# Mutating a nanobody against a response regulator receiver domain

The starting design is a 116-residue nanobody that sits against helices and loops of its target, a response regulator receiver domain-containing protein from Sphingobacteriaceae.

Starting nanobody: QVQLVESGGGLVQPGGRLRLSCAASGFTSPPLWFQWYRQSPGTERELVAAITVSRGRPDYGDSVKGRFTISRDNAKTTVYLEMNSLKPEDTATYYCSAFDSAGAYWGRGTQVTVSS

Target: MKKLIYVLEDDEDIRDILSIFFSDFDLEVKTFEDIKGFKEVMEISIPDLYILDINLPDGSGLDLADCIAAKDSTKNIPILLMSAHMNTQDISDSKFIKGFIQKPFDLYFMKEKVMELLAAS

Co-folded model of the target and the binder:
């Protein structure tokens, strides 16, 4: 059974890299370049994991994580955040965020975190 | 067979500069991402810089931001790491890494030593 990952990242190269990389591990990846596109499917298709960039052209991935956590349909789905400059203390105050990846990132370290979160669900 | 060969390491004084090179060859698919890592004895490997191939977007770890610059040549076969304002803490073996659609590849590393 194939796990589904949603990736919200405005950089086209990073979206392509993550799609290609995770396809080798029997994972389905769906990417979004902005919050608007993500929200169009948020209530229609529920993934097994969200990977969200915090800084997006149309808002904050942290605010979006709050929206995900507020809905019964998605509140138990783990969220992994990506950021260049996030203080881990700020993230530790959030119960719905299960991990943090600082940019630039190691793809295999990210894979380990992703597989850990998918196995716990 | 993909090969990554680093060069340009050496001994340099604090405040000095070095330019590392990574010669990349043997890709059957275009590479997507190049990265520079470093590792000192007794520490974990640290990702210090990355550059995407298609758009050439650079990214840097906090410890080197503002001092190091990653770039690629016109032929896109060599990746560089310009290291300025070097500190003793930058002493490490530096590794070039690449990712393509088939996987990740690593060079053997080049030593950088910052010491008076």

Numbering is sequential along each chain, not by an antibody scheme. The nanobody's Leu32 and Trp33 (CDR1) and Phe99 (CDR3) cover a hydrophobic patch formed by target Ile14, Ile17, Ile20, Phe21, Phe105 and Leu107. In CDR2, Thr52, Arg55 and Arg57 meet the target's acidic Asp11, Glu12 and Asp13. Framework residues add contacts around target Pro104 and Asp106.

All structures and binding changes here come from a model's predictions, not from measurements.

## Trp99

Does tryptophan in place of Phe99 make a poorer binder than the starting design? Yes, a poorer one is predicted.

Phenylalanine packs against target Ile17, Phe21 and Leu107. Tryptophan keeps Leu107 but trades the other two for Tyr108, while the nanobody's Tyr37 and Ala104 lose packing. The larger ring seems to settle away from the patch in this variant.

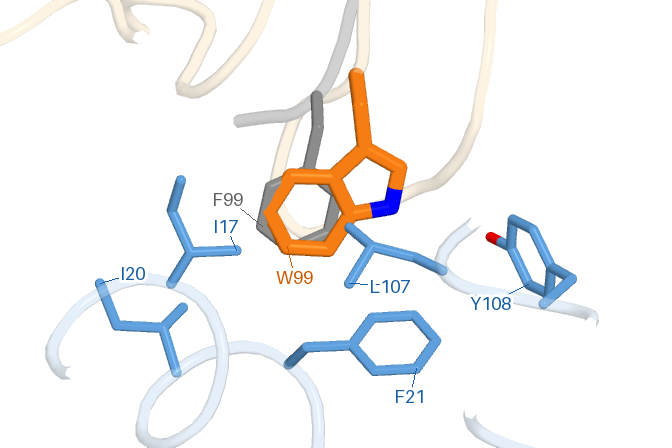
Tryptophan (orange) in place of Phe99 (gray), with target Ile17, Ile20, Phe21, Leu107 and Tyr108 in blue. Throughout, dashed lines are the polar contacts of just the one model drawn; a bond that most other predictions lack is treated as absent in the text.

## Val50, Glu52 and Val56

Which is expected to bind more tightly, the parent sequence (the best so far) or a variant with valine in place of Ala50, glutamate in place of Thr52 and valine in place of Gly56? The parent, by a wide predicted margin.

The variant cannot be placed reliably. Thr52 hydrogen-bonds to target Asp13, which could repel a glutamate, though either valine may also matter.

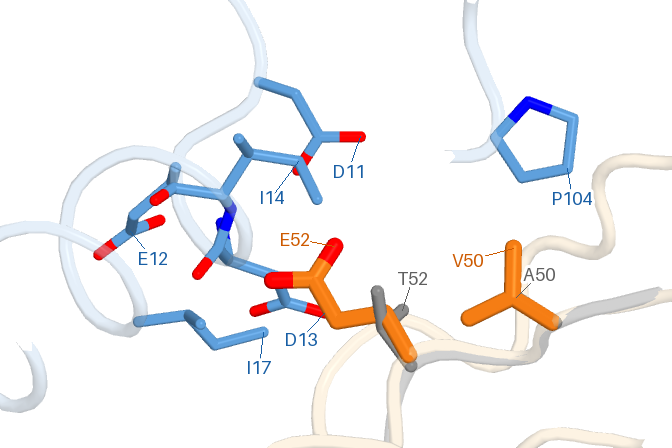
Glu52 and Val50 overlaid on the parent's pose, near target Asp13 and Pro104.

## Ile55, Ala56 and Ser99

What is the verdict on isoleucine in place of Arg55, alanine in place of Gly56 and serine in place of Phe99? Strongly detrimental, as modelled.

No dependable pose emerges. The mutations remove both a salt bridge to target Glu12 and a ring on the hydrophobic patch, so the blame cannot be apportioned.

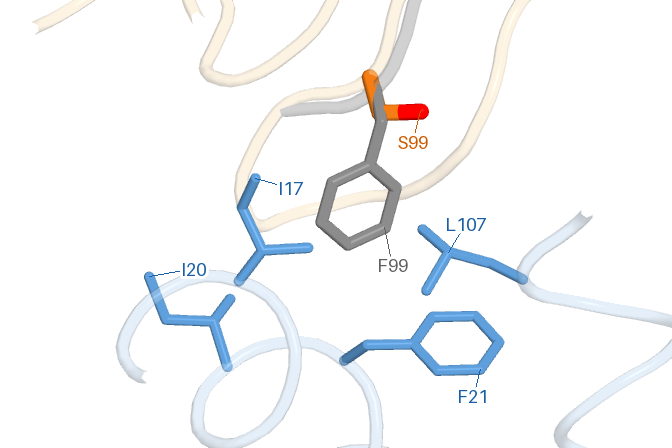
Ser99 overlaid on the parent's pose, near target Ile17, Phe21 and Leu107.

## Leu55

How does a variant with leucine in place of Arg55 compare with the parent sequence? Its predicted affinity falls short.

Arginine pairs with target Glu12 and lies against Asp13. The variant's placement is uncertain, but a greasy, uncharged side chain plausibly suits this acidic surface poorly.

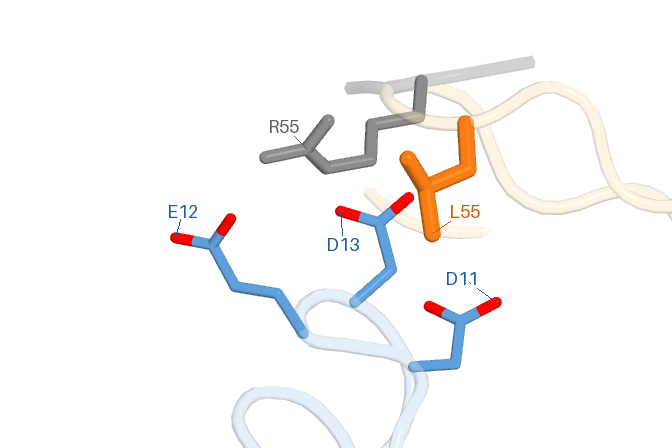
Leucine in place of Arg55, beside target Asp11, Glu12 and Asp13.

## Ile50, Phe55 and Gln99

Does modelled binding improve with isoleucine in place of Ala50, phenylalanine in place of Arg55 and glutamine in place of Phe99? No, it is predicted to become far worse.

There is no trustworthy pose to inspect. A hydrophobic ring facing the target's acids and a polar amide facing its hydrophobic patch are both likely mismatches.

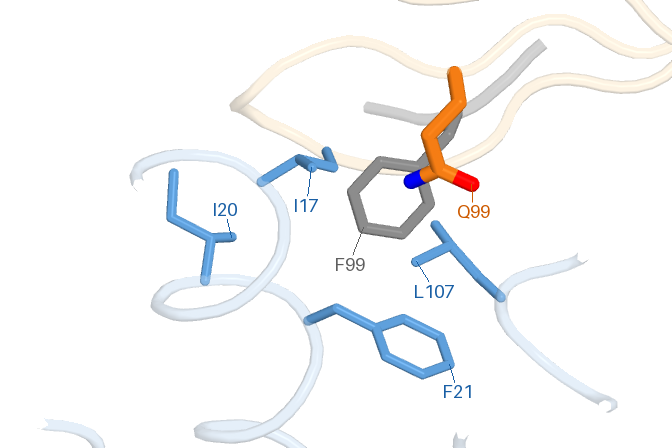
Glutamine in place of Phe99, with target Ile17, Phe21 and Leu107.

## Gly32

Which is predicted to bind more tightly, the parent sequence or a variant with glycine in place of Leu32? The parent comes out ahead.

Leucine rests on target Ile17 and Ile20. Glycine has no side chain to cover them, which may be why the model finds no settled arrangement.

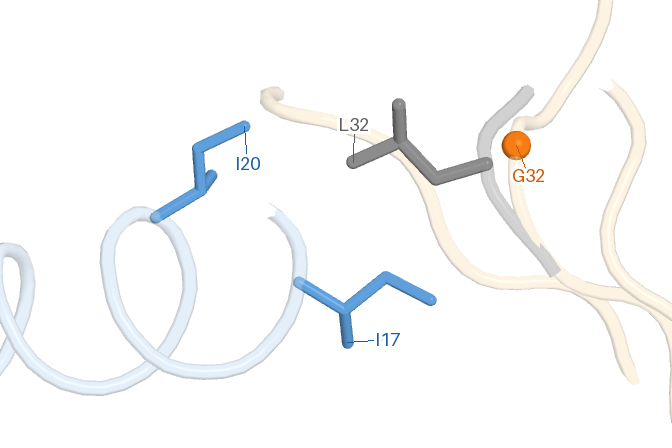
Gly32 overlaid on the parent's pose, near target Ile17 and Ile20.

## Lys32, Phe54 and Asn59

What is the verdict on lysine in place of Leu32, phenylalanine in place of Ser54 and asparagine in place of Asp59? Very harmful to predicted binding.

In the parent, Ser54 grazes target Asp13 and Asp59 leans on target Pro104. The new contacts are uncertain. Bringing charge to Leu32's hydrophobic site is one possible cause among three.

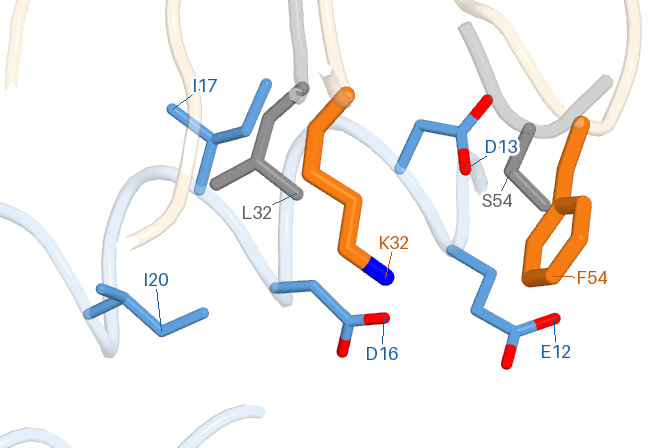
Lys32 and Phe54, with target Asp13, Ile17 and Ile20.

## Val52

How does a variant with valine in place of Thr52 compare with the parent sequence? It falls far short in computed affinity.

Valine has nearly threonine's shape but lacks the hydroxyl, and the complex loses its defined pose. This suggests that the hydrogen bond to target Asp13 is an anchor in this parent.

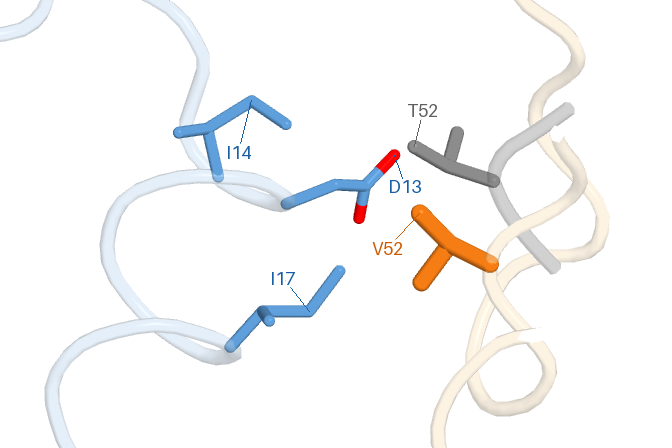
Valine in place of Thr52, with target Asp13, Ile14 and Ile17.

## Leu35, Gln55 and Leu57

Does computed binding improve with leucine in place of Gln35, glutamine in place of Arg55 and leucine in place of Arg57? No, the prediction is much worse.

Gln35 only brushes target Phe105, whereas the arginines form salt bridges with target Glu12 and Asp11. Losing both charges could explain why the variant is not placed with confidence.

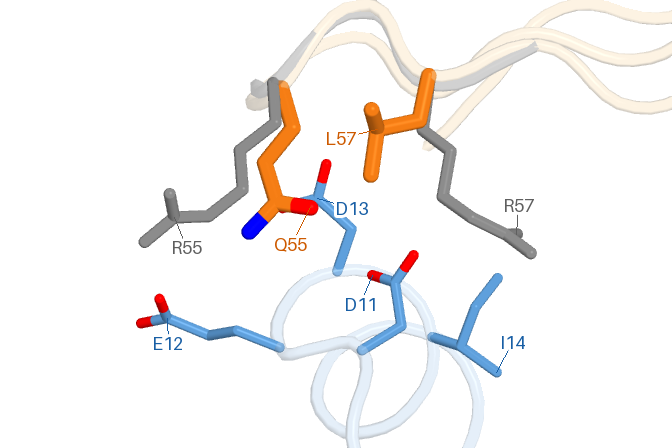
Gln55 and Leu57 overlaid on the parent's pose, near target Asp11, Glu12 and Asp13.

## Leu52, Met57 and Tyr59

Do leucine in place of Thr52, methionine in place of Arg57 and tyrosine in place of Asp59 make a poorer binder? Yes, far poorer by prediction.

The pose is unresolved. Target Asp13 and Asp11 each lose a polar partner, and the threonine's loss alone might suffice.

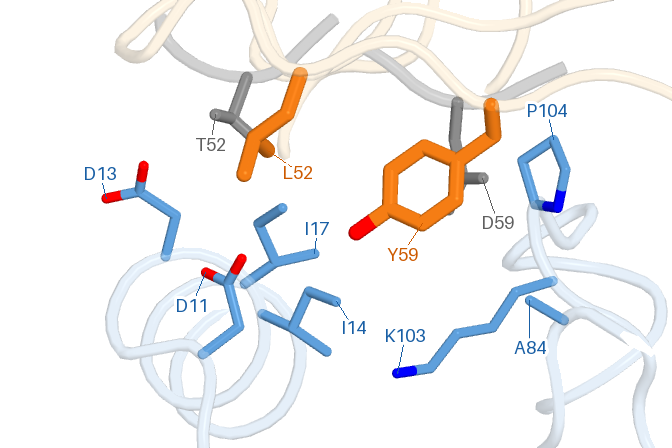
Leu52 and Tyr59, with target Asp13, Lys103 and Pro104.

## Arg35, Tyr55 and Pro57

Which is expected to bind more tightly, the parent sequence or a variant with arginine in place of Gln35, tyrosine in place of Arg55 and proline in place of Arg57? The model heavily favors the parent.

Both arginines facing the target's acids are gone again, and proline may distort the loop. Without a reliable structure, these remain guesses.

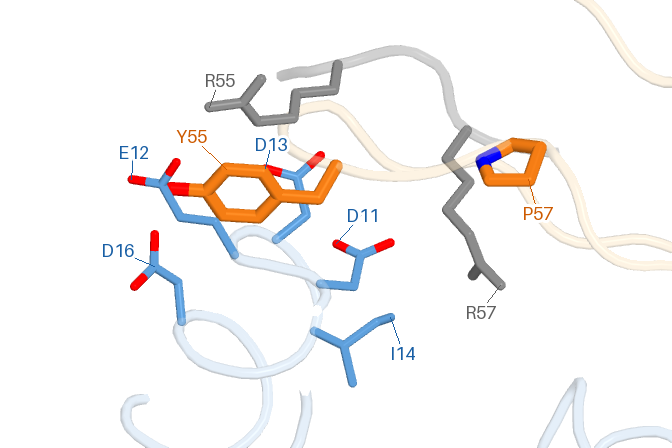
Tyr55 and Pro57 overlaid on the parent's pose, near target Asp11, Glu12 and Asp13.

## Pro54

What is the verdict on proline in place of Ser54? It is predicted to be beneficial, and this variant becomes the parent sequence.

Like serine, proline only skims target Asp13, but nearby Thr52 gains packing against target Ile14. Proline restricts the backbone, so it may help by holding CDR2 in a suitable shape.

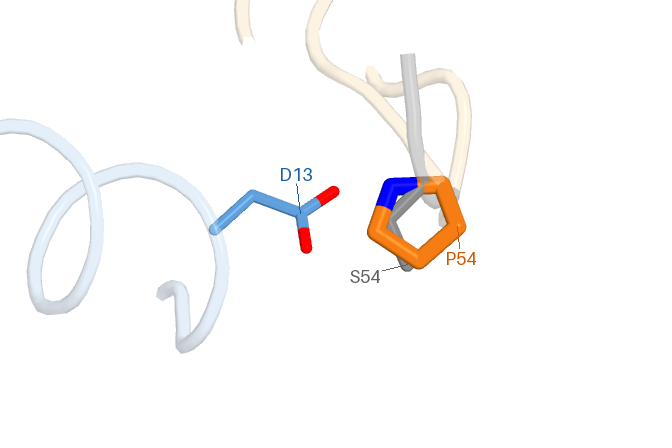
Proline in place of Ser54, beside target Asp13.

## Ser57

How does a variant with serine in place of Arg57 compare with the new parent sequence? Their predicted affinities match closely, and Arg57 stays.

A hydrogen bond replaces the salt bridge to target Asp11, while Phe99 loses touch with target Ile20. A small polar partner for Asp11 appears to be enough.

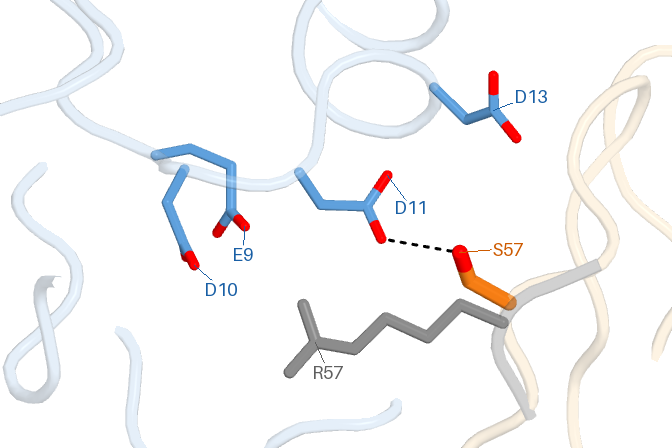
Serine in place of Arg57, with target Glu9, Asp10, Asp11 and Asp13.

## Leu52

Does leucine in place of Thr52 improve predicted binding? No, it makes modelled binding far worse.

Threonine hydrogen-bonds to target Asp13 and packs against both it and Ile14. Leucine, like valine, yields no convincing pose, again pointing to a need for the small hydroxyl-bearing side chain.

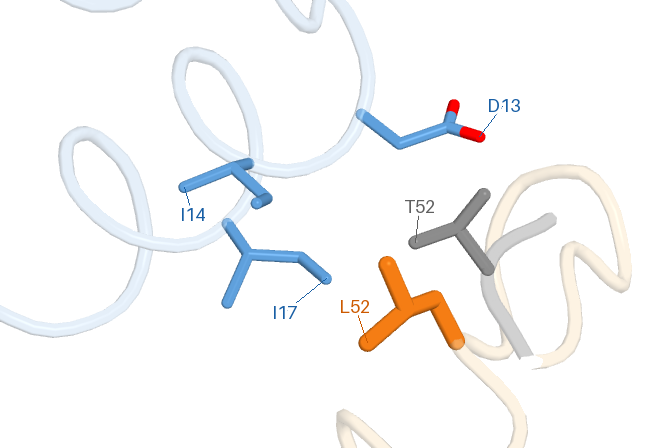
Leucine in place of Thr52, with target Asp13, Ile14 and Ile17.

## Trp99 alongside Pro54

With Pro54 present, does tryptophan in place of Phe99 make a poorer binder? No, a better one is predicted, and the mutation is carried forward.

This time tryptophan keeps all of phenylalanine's target partners, Ile17, Ile20, Phe21 and Leu107, although Leu32 loses its contact with Ile20. Only Pro54 distinguishes this variant from the earlier tryptophan one, so CDR2 apparently influences whether the larger ring fits the patch.

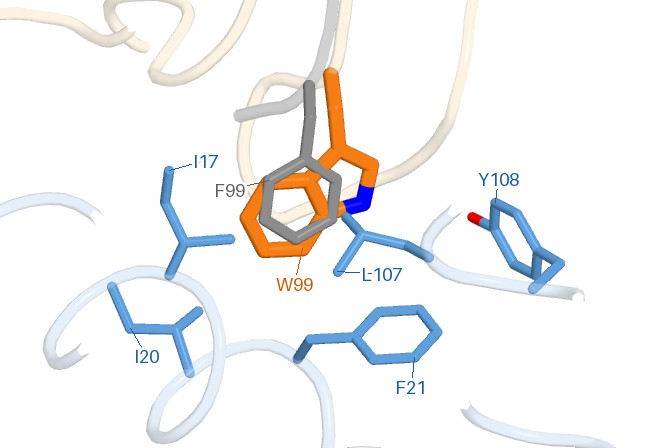
Tryptophan in place of Phe99, with target Ile17, Ile20, Phe21 and Leu107.

## Arg54

Which is predicted to bind more tightly, the parent sequence or a variant with arginine in place of Pro54? The parent, according to the model.

Where proline hardly makes contact, arginine forms salt bridges with target Glu12, Asp13 and Asp16. However, Thr52 switches its hydrogen bond from target Asp13 to Asp11, Trp33 leaves target Ile14, and Arg55 stops packing against target Glu12. These shifts may cost more than the bridges provide.

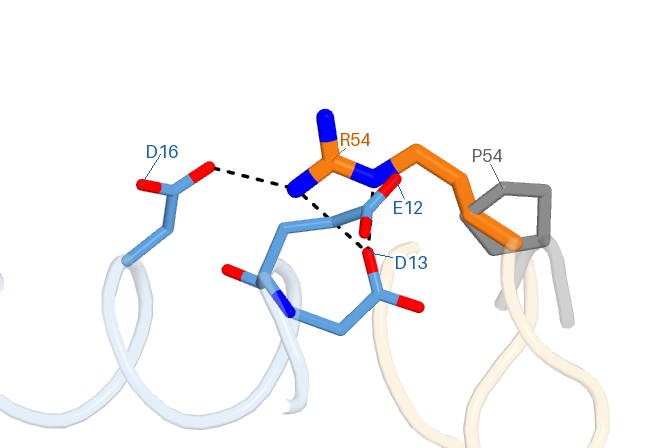
Arginine in place of Pro54 near target Glu12, Asp13 and Asp16, with the parent overlaid on the new pose.

## Arg54, Lys55 and Asn104

What is the verdict on arginine in place of Pro54, lysine in place of Arg55 and asparagine in place of Ala104? Beneficial in the prediction, and all three are kept.

Arg54 bridges to target Asp13 and Asp16. Lys55 gives up arginine's bridges to target Glu12 and Asp13 and hydrogen-bonds to the backbone of Asp10. Asn104 loses alanine's packing against target Tyr108 and finds no stable partner. Thr52 again turns to target Asp11, Trp33 loses target Ile14, and Trp99 loses target Ile20.

Since Arg54 alone is unfavorable, one or both companions must matter. Lysine may ease competition between adjacent arginines, but no variant isolates it.

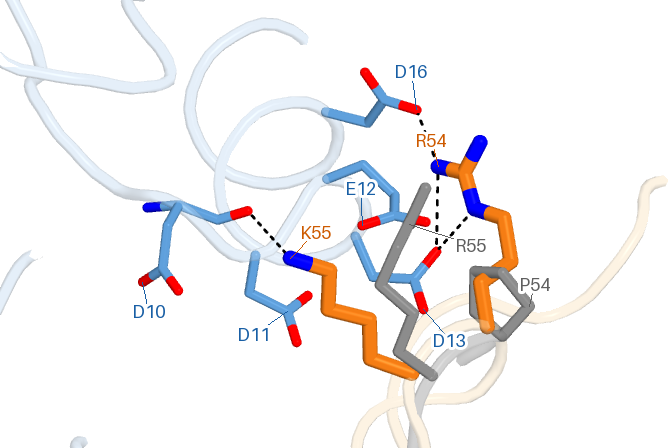
Lys55 and Arg54 near target Asp10, Glu12, Asp13 and Asp16, with the parent overlaid on the new pose.

## The resulting nanobody

This last variant is the best overall, with predicted binding far better than the start and a confidently modelled interface. It differs from the starting design by Arg54, Lys55, Trp99 and Asn104.

Final nanobody: QVQLVESGGGLVQPGGRLRLSCAASGFTSPPLWFQWYRQSPGTERELVAAITVRKGRPDYGDSVKGRFTISRDNAKTTVYLEMNSLKPEDTATYYCSAWDSAGNYWGRGTQVTVSS

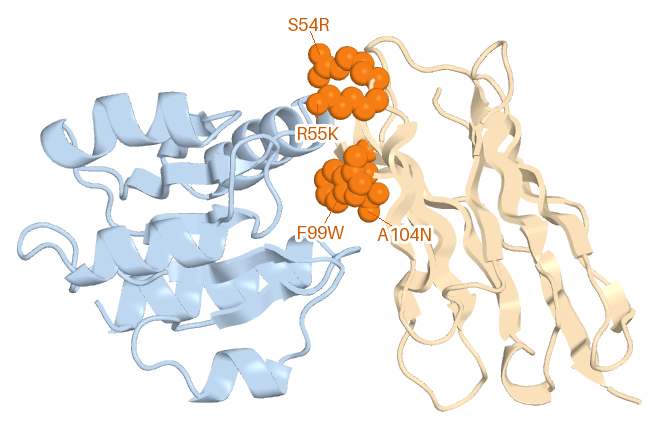
The final complex, with the target pale blue, the nanobody pale orange and the side chains that differ from the start as orange spheres.

## What this target wants from a binder

Opposite the target's acidic stretch from Glu9 to Asp16, the predictions favor a polar, positively charged CDR2. Threonine at 52 is the clearest preference, since every variant replacing it fares far worse. Position 55 does best with arginine or lysine, while 57 accepts serine as well as arginine. At 54, proline helps alone, and arginine is favored only in company with Lys55 and Asn104.

Over target Ile17, Phe21 and Leu107, they favor hydrophobic cover: leucine at 32 and an aromatic ring at 99, with tryptophan's advantage depending on CDR2. The nanobody's Trp33 and framework residues such as Tyr37 and Leu47 also carry contacts, though their alternatives are untested.

The predictions argue against hydrophobic replacements at 52 or 55, against stripping the side chain from 32 and, on evidence from combined mutations only, against polar residues at 99. They also caution that extra salt bridges need not help when neighboring contacts shift to accommodate them.